# Fitting a nanobody to a bacterial phosphatase family protein

The target, a low molecular weight phosphatase family protein from Gammaproteobacteria: MKKVLFLCTGNYYRSRMAEEYFNHLCQEANLDYHADSRGISQSLEGNGNVGNIAHEVVEILKAIAVTCHSQNRKPISVSPQDFVEYDHIIALDRTEHLPMLNENFAAFADRVHYLNVGDVHVEPVYVAVVKLVKQIDSLFHNLNAGDKAF

The starting binder, a nanobody of 126 residues: QVQLVESGGGLVQAGGSLRLSCAASGNVDDYLRTGWYRQTPGSQRELVATILYDDDGTAGNTNYVDSVKGRFTISGDNAKNTVYLQMSSLKPEDTAVYYCNLRLFNERTGVVYSYWGQGTQVTVSS

Structure prediction before any mutation:
């Protein structure tokens, strides 16, 4: 089984949706991949996020008939061990996440691939969802043909 | 809302050919991805072939599971709301119920709609 790690800043919204949607596509297709998600920020308390997962993620997944399996877990910060355990490591927004990874995880930054899904402060929620859905479907489509994510 | 009807299945000898069709009825705009899947009794449904659509709704790249590459071709005709699977050089292990899947995406609301057909049986005799 191959493993995929989705990264966003807080592991509350974007990376959680990517994890759940990718796993749904893999289960639907019997593709032998599993995704997890982490936050690049090492300070997840006191960031204004309430509860385990953004309410919008649960609502969006429900609207597209995807079961949210992770809604009972809190956001989790990425660790150095995560960078060596996963076959594919994907950060959701190059502009936001590349500087963060270079600052805190420079030794592993060359292992990370990037999408272009901005935070709610960069683009409206539904624009981010459109980009995320399309890019996760593209990732799934590419992995189904082999092991190349990009 | 959207109904999918597969057709073109049947009994064929090994080495033969079949063309499956999947006709969509209802409001079918904003194609995201289409695919053919297959299932044998007691197994999970598995992906066979997909079409990924570009942002402007035109058919983009196609991909296939390794066991069908070079033998099967997926194609679409959006004017007829129809997806095809051309199968050639059929083998007994291709015997399964074949399902089409249509994924539509409303960019205004961010909602994905996923529809499945009822399936069509393909039986390849040895």

The site is a largely helical surface of the target. At the outset, binder Arg33 in the CDR1 loop forms a salt bridge with target Asp137, and binder Asp55 in CDR2 forms another with target Lys134. From CDR3, Arg103 reaches target Tyr21 and Glu28, while Phe105 and Val112 rest on target Val130 and Val133. Binder Thr50, Asn61 and Asn63 hydrogen-bond to target His141.

Every structure and binding effect here, however plausible, is computed rather than measured. Residues are numbered sequentially along each chain, not by an antibody scheme. Each mutant carries one replacement in the binder and is compared with the parent, the best design up to that point.

## The CDR1 and CDR3 loops

Quick sanity check on threonine 34 to alanine: gain, loss, or wash?

Prediction: loss. Thr34, in CDR1, has no stable contact with the target, yet the mutant has no reliably modelled binding position. Contacts do not explain this, though threonine may help support the nanobody's own structure.

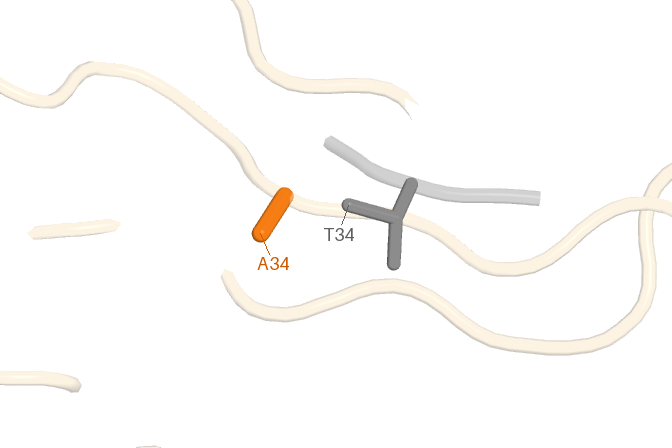
Threonine 34 to alanine, with the old side chain gray and the new one orange; target residues, blue in these close-ups, are too distant to appear here. These views use one predicted model apiece and draw its polar contacts as dashes; the discussion ignores those that don't recur across predictions.

How would you rate arginine 108 to serine: helps, hurts, or neutral?

Prediction: it hurts badly. Arg108, in CDR3, also lacks a lasting partner on the target, and the serine mutant cannot be placed with confidence. No lost contact accounts for the result.

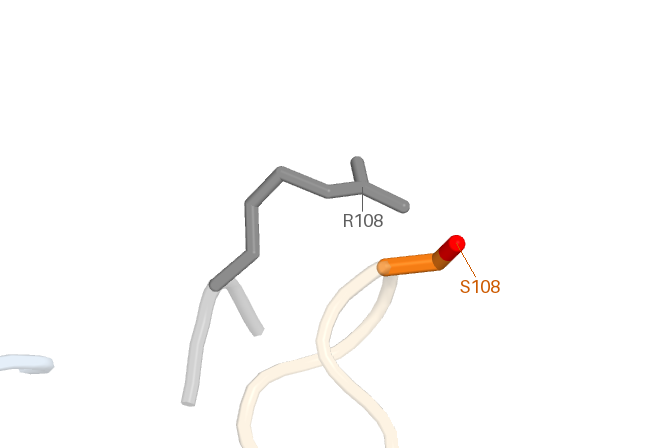
Arginine 108 to serine, laid onto the parent's pose, with no target residue near enough to draw.

Is this binder improved by valine 112 to leucine?

Prediction: it appears so. In CDR3, valine lies against target Val133, whereas the longer leucine meets Val129 and the binder shifts. Framework Gln44 gains a hydrogen bond to target Gln27, and Leu47 a backbone hydrogen bond with target Glu28, although binder Arg33 loses its bridge to Asp137. Extra reach may suit this hydrophobic patch, but much else moves too. This mutant becomes the parent.

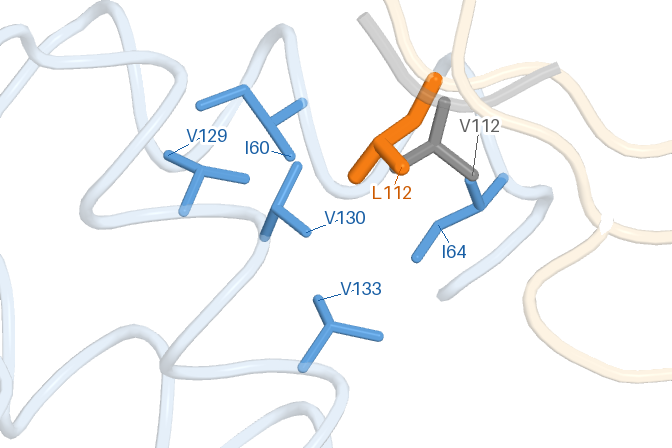
Valine 112 to leucine, with the old binder laid onto the new pose, near target Ile64, Val129 and Val133.

Suppose someone claims that aspartate 30 to arginine would impair recognition of the target. True?

Prediction: not true; recognition would improve. Asp30, in CDR1, has no consistent contact, and arginine puts a positive charge near target Lys134, which would ordinarily repel it. Elsewhere, binder Arg33 recovers its bridge to Asp137 and Leu47 settles against target Phe140, so the benefit may be indirect. Arg30 is carried forward.

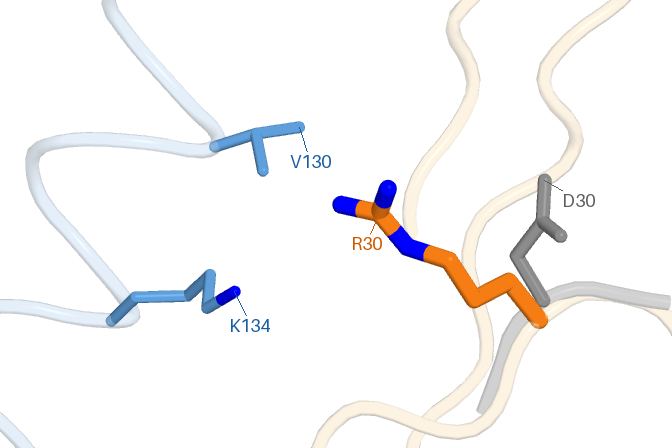
Aspartate 30 to arginine, near target Val130 and Lys134.

## Around target Asp137, Tyr126 and Tyr21

Is arginine 33 to asparagine a gain, a loss, or a wash?

Prediction: a large loss. The parent's Arg33 pairs with target Asp137, while the mutant has no dependable pose. Asparagine is shorter and neutral, so it cannot make that salt bridge, a likely cause.

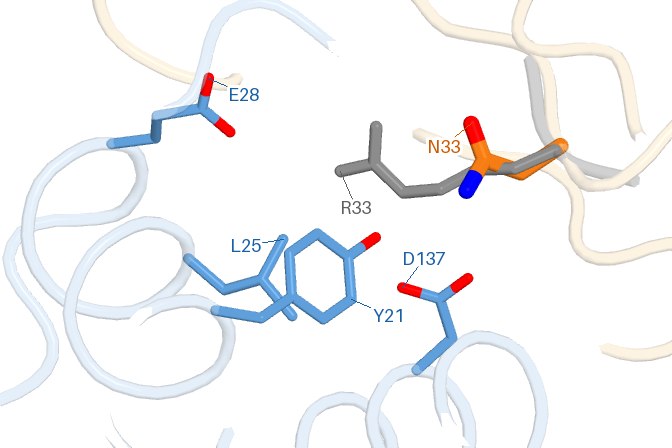
Arginine 33 to asparagine, laid onto the parent's pose, with target Tyr21, Leu25, Glu28 and Asp137.

Rate glycine 110 to arginine: does it help, hurt, or do neither?

Prediction: it helps. Gly110, in CDR3, only grazes target Tyr126. Arginine lies against that residue, and binder Ser114 gains contact with target Ile64. A long side chain with a flat, charged tip suits an aromatic ring, which plausibly explains the gain. Arg110 joins the parent.

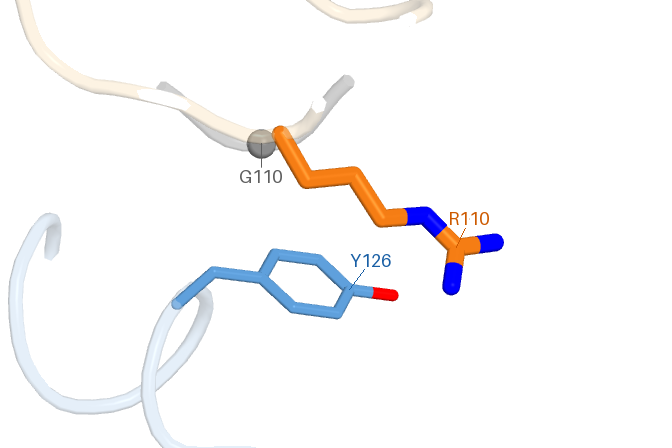
Glycine 110 to arginine, beside target Tyr126.

Does arginine 33 to threonine improve this binder?

Prediction: it appears not; binding worsens. The bridge to target Asp137 disappears, and the binder adopts a different pose, with threonine against target Ala63. Again, a short, neutral residue seems a poor substitute for arginine.

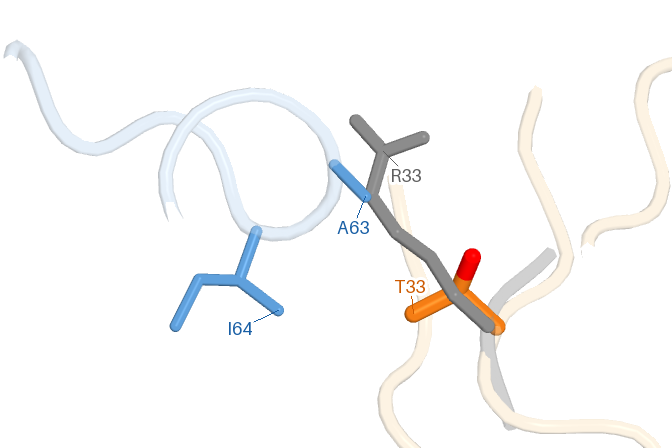
Arginine 33 to threonine, with the old binder laid onto the new pose, near target Ala63 and Ile64.

True or false: arginine 103 to lysine would impair recognition?

Prediction: true, and severely. Arg103, in CDR3, both leans on target Tyr21 and hydrogen-bonds to it. Lysine keeps the contact and the charge but loses the hydrogen bond, and a new contact between binder Leu32 and target Lys134 does not compensate. Arginine's reach and hydrogen-bonding geometry probably matter beyond its charge.

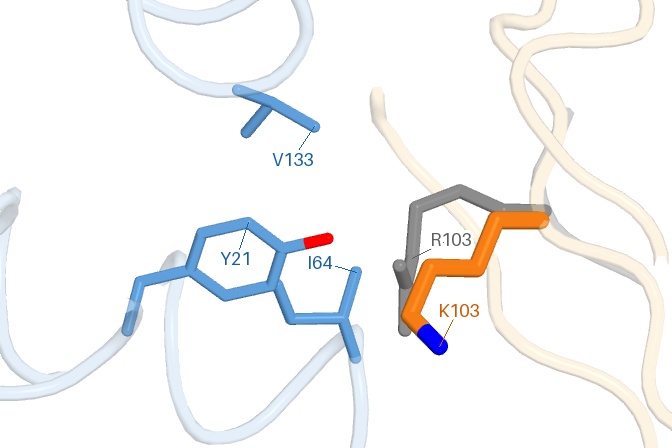
Arginine 103 to lysine, with target Tyr21, Ile64 and Val133.

A quick check on arginine 33 to histidine: gain, loss, or wash?

Prediction: a heavy loss. The parent's bridge to target Asp137 gives way to a complex too uncertain to interpret. Histidine is shorter than arginine and mostly uncharged at neutral pH. With asparagine and threonine, it suggests that this position needs a long, positive side chain.

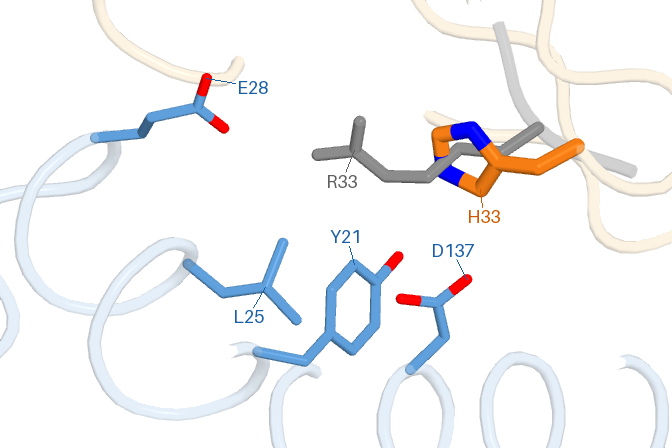
Arginine 33 to histidine, with target Tyr21, Leu25, Glu28 and Asp137.

## Around target Ile64 and Lys134

Does serine 114 to isoleucine help, hurt, or leave things level?

Prediction: it hurts greatly. Both residues sit against target Ile64, so a hydrophobic replacement in this part of CDR3 looks reasonable. Yet binder Arg33 loses Asp137, Leu47 loses Phe140, and Leu52 loses His141, while binder Asn63 and Lys69 pick up target Asn144. The extra bulk may push the rest of the interface out of register.

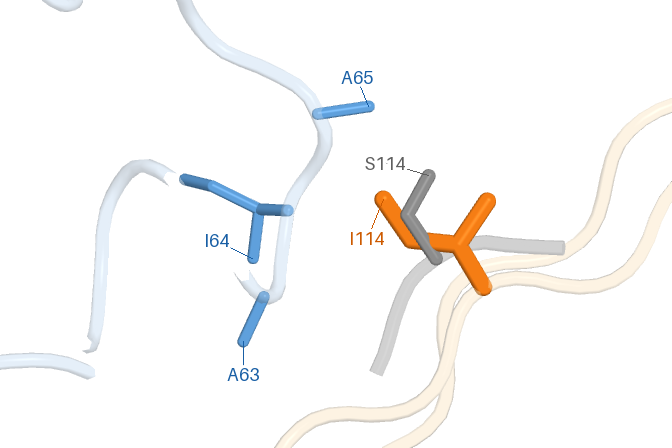
Serine 114 to isoleucine, beside target Ala63, Ile64 and Ala65.

Is the binder better with a change of aspartate 55 to tryptophan?

Prediction: it appears not; binding becomes much worse. Asp55, in CDR2, pairs with target Lys134, and the mutant finds no convincing position on the target. Trading the negative charge for a large neutral ring removes an attraction that is probably important.

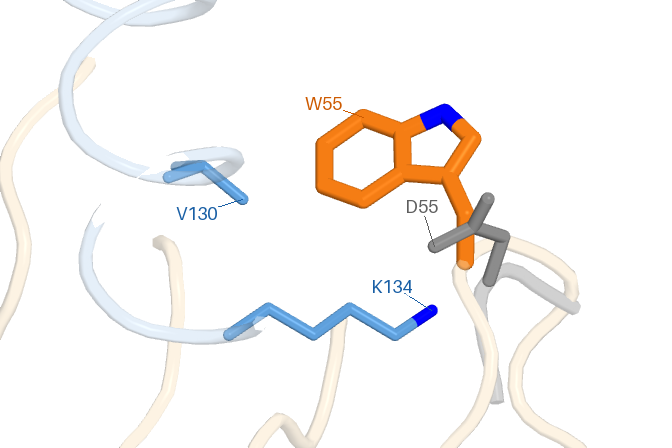
Aspartate 55 to tryptophan, near target Val130 and Lys134.

Consider the claim that tyrosine 113 to leucine would impair recognition. Is it true?

Prediction: not true; recognition stays about steady. Tyr113, in CDR3, only brushes target Ala63 and Ile64, and leucine just skims Ile64. Binder Asn63 and Leu112 add contacts with target Asn144 and Val133, respectively, to no clear benefit. The ring seems to contribute little, and the parent keeps its tyrosine.

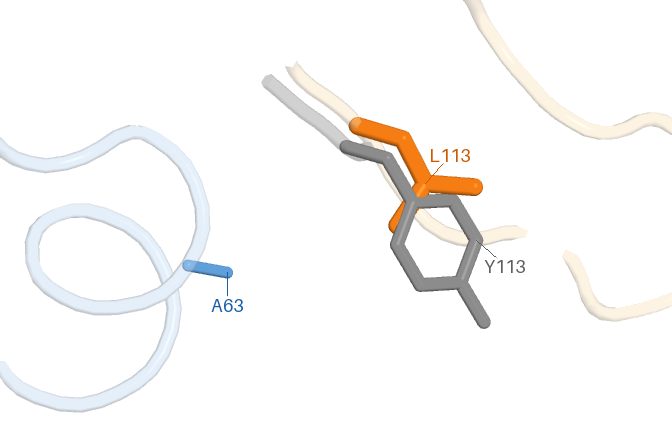
Tyrosine 113 to leucine, near target Ala63.

Gain, loss, or wash for serine 114 to phenylalanine?

Prediction: a large loss. Serine fits against target Ile64, but with phenylalanine the binder's placement is uncertain. As with isoleucine, lack of room is a reasonable inference.

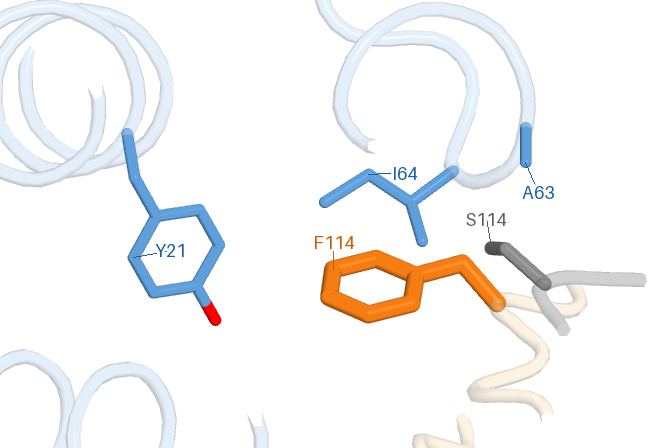
Serine 114 to phenylalanine, with target Tyr21, Ala63 and Ile64.

How does serine 114 to lysine rate: helpful, harmful, or neutral?

Prediction: very harmful. The serine's contact with target Ile64 is again replaced by an unreliable pose. Branched, aromatic and charged replacements all fare poorly here, and all are larger than serine, which points to size as the shared problem.

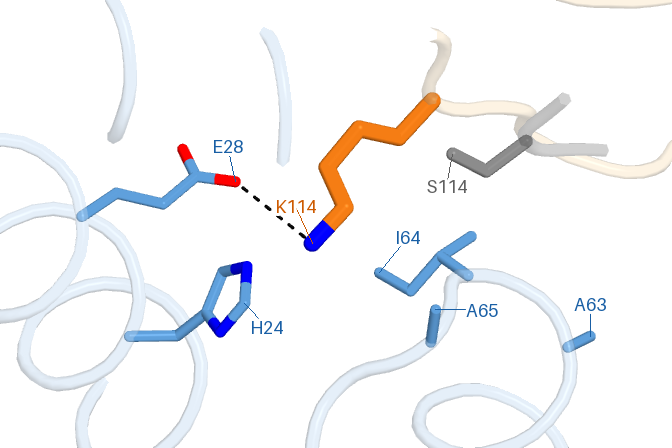
Serine 114 to lysine, with target His24, Glu28, Ala63 and Ile64.

## CDR2 and the hydrophobic patch under CDR3

Is this binder improved by leucine 52 to methionine?

Prediction: it appears not; binding worsens sharply. In CDR2, both side chains touch target Asp137 and His141. Binder Leu112 gains contact with target Val129, but binder Asn63 loses its hydrogen bond to the His141 backbone. The longer methionine may disturb this polar neighborhood, although the contact changes are modest for so large an effect.

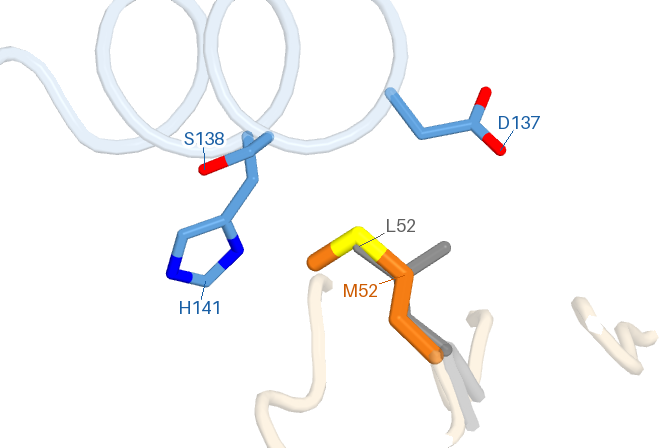
Leucine 52 to methionine, beside target Asp137, Ser138 and His141.

Would it be true to say that aspartate 55 to methionine impairs recognition?

Prediction: true, and strongly so. Methionine still touches target Lys134 but cannot form aspartate's salt bridge. Binder Leu47 also loses target Phe140, and Leu112 trades target Ile64 for Val129. Together with tryptophan, this suggests that nonpolar contact cannot stand in for the charge pair.

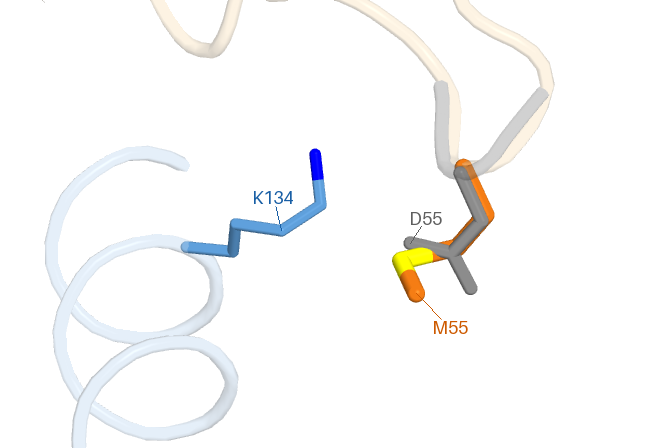
Aspartate 55 to methionine, beside target Lys134.

Quick sanity check on leucine 52 to threonine: gain, loss, or wash?

Prediction: gain. Threonine keeps leucine's contact with target Asp137 but lets go of His141, and binder Asn63 now rests on target Phe140. The gain comes despite losing the bridge from binder Arg33 to Asp137 and the hydrogen bonds from Gln44 and Leu47 to target Gln27 and Glu28. A shorter, more polar residue may sit more easily here than leucine or methionine. This mutant becomes the parent.

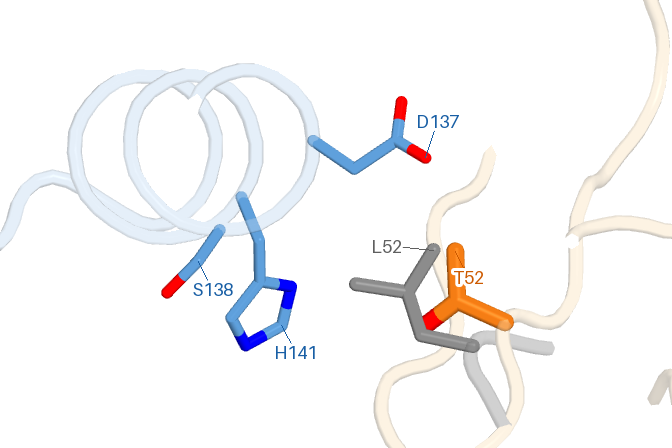
Leucine 52 to threonine, beside target Asp137, Ser138 and His141.

Rate the reversal of leucine 112 to valine: helps, hurts, or neutral?

Prediction: it hurts. Both residues touch target Ile64 and Val129, and the mutant even adds hydrogen bonds from binder Asn63 to target Asn144 and from binder Ser114 to the target Ala63 backbone. The contacts do not explain the decline, but leucine is favored in both comparisons, perhaps because it fills the patch better. Leu112 stays.

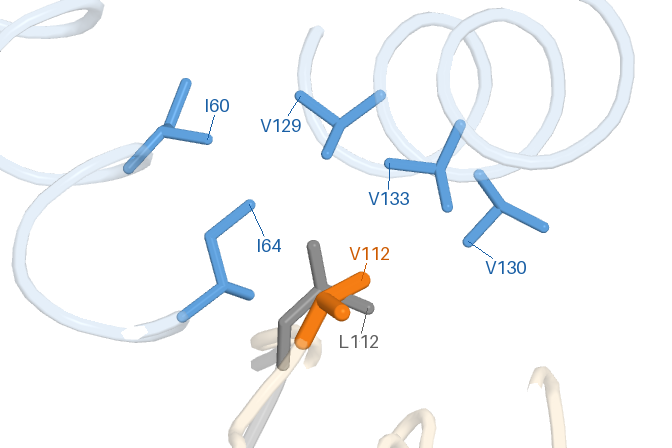
Leucine 112 to valine, near target Ile64, Val129 and Val133.

## The whole interface

The best design overall: QVQLVESGGGLVQAGGSLRLSCAASGNVDRYLRTGWYRQTPGSQRELVATITYDDDGTAGNTNYVDSVKGRFTISGDNAKNTVYLQMSSLKPEDTAVYYCNLRLFNERTRVLYSYWGQGTQVTVSS

It carries valine 112 to leucine, aspartate 30 to arginine, glycine 110 to arginine and leucine 52 to threonine. It is predicted to bind far better than the starting nanobody, with a confidently modelled interface in which binder Arg33 now pairs with target Glu28.

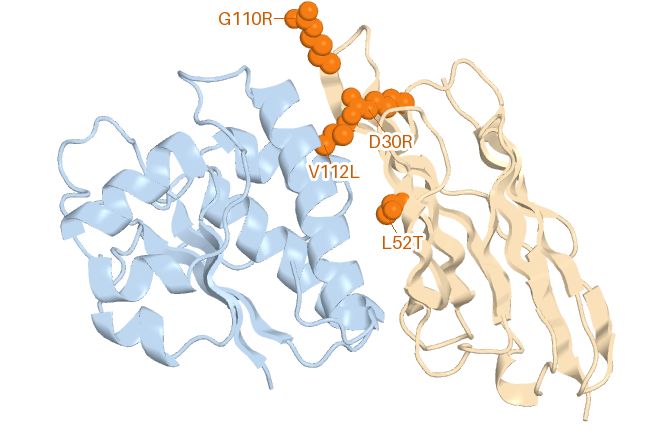
The final complex, with the target pale blue, the binder pale orange, and side chains that differ from the start as orange spheres.

The predictions favor a binder with arginine at 33 to meet an acidic target residue, aspartate at 55 opposite target Lys134, and arginine at 103 to hydrogen-bond with target Tyr21. They favor CDR3 covering the target's nonpolar surface, with Arg110 and Phe105 on Tyr126 and Leu112 on Ile64 and Val129. Small polar side chains suit position 52, beside target Asp137, and position 114, against target Ile64. Framework residues 61 to 63 hold target His141 in the final model, though no mutant tests them.

The predictions argue against neutral residues at 33 or 55, lysine at 103, methionine at 52 and added bulk at 114. They also favor Arg30, Thr34 and Arg108, a reminder that a binder residue can matter without any evident favorable contact with the target.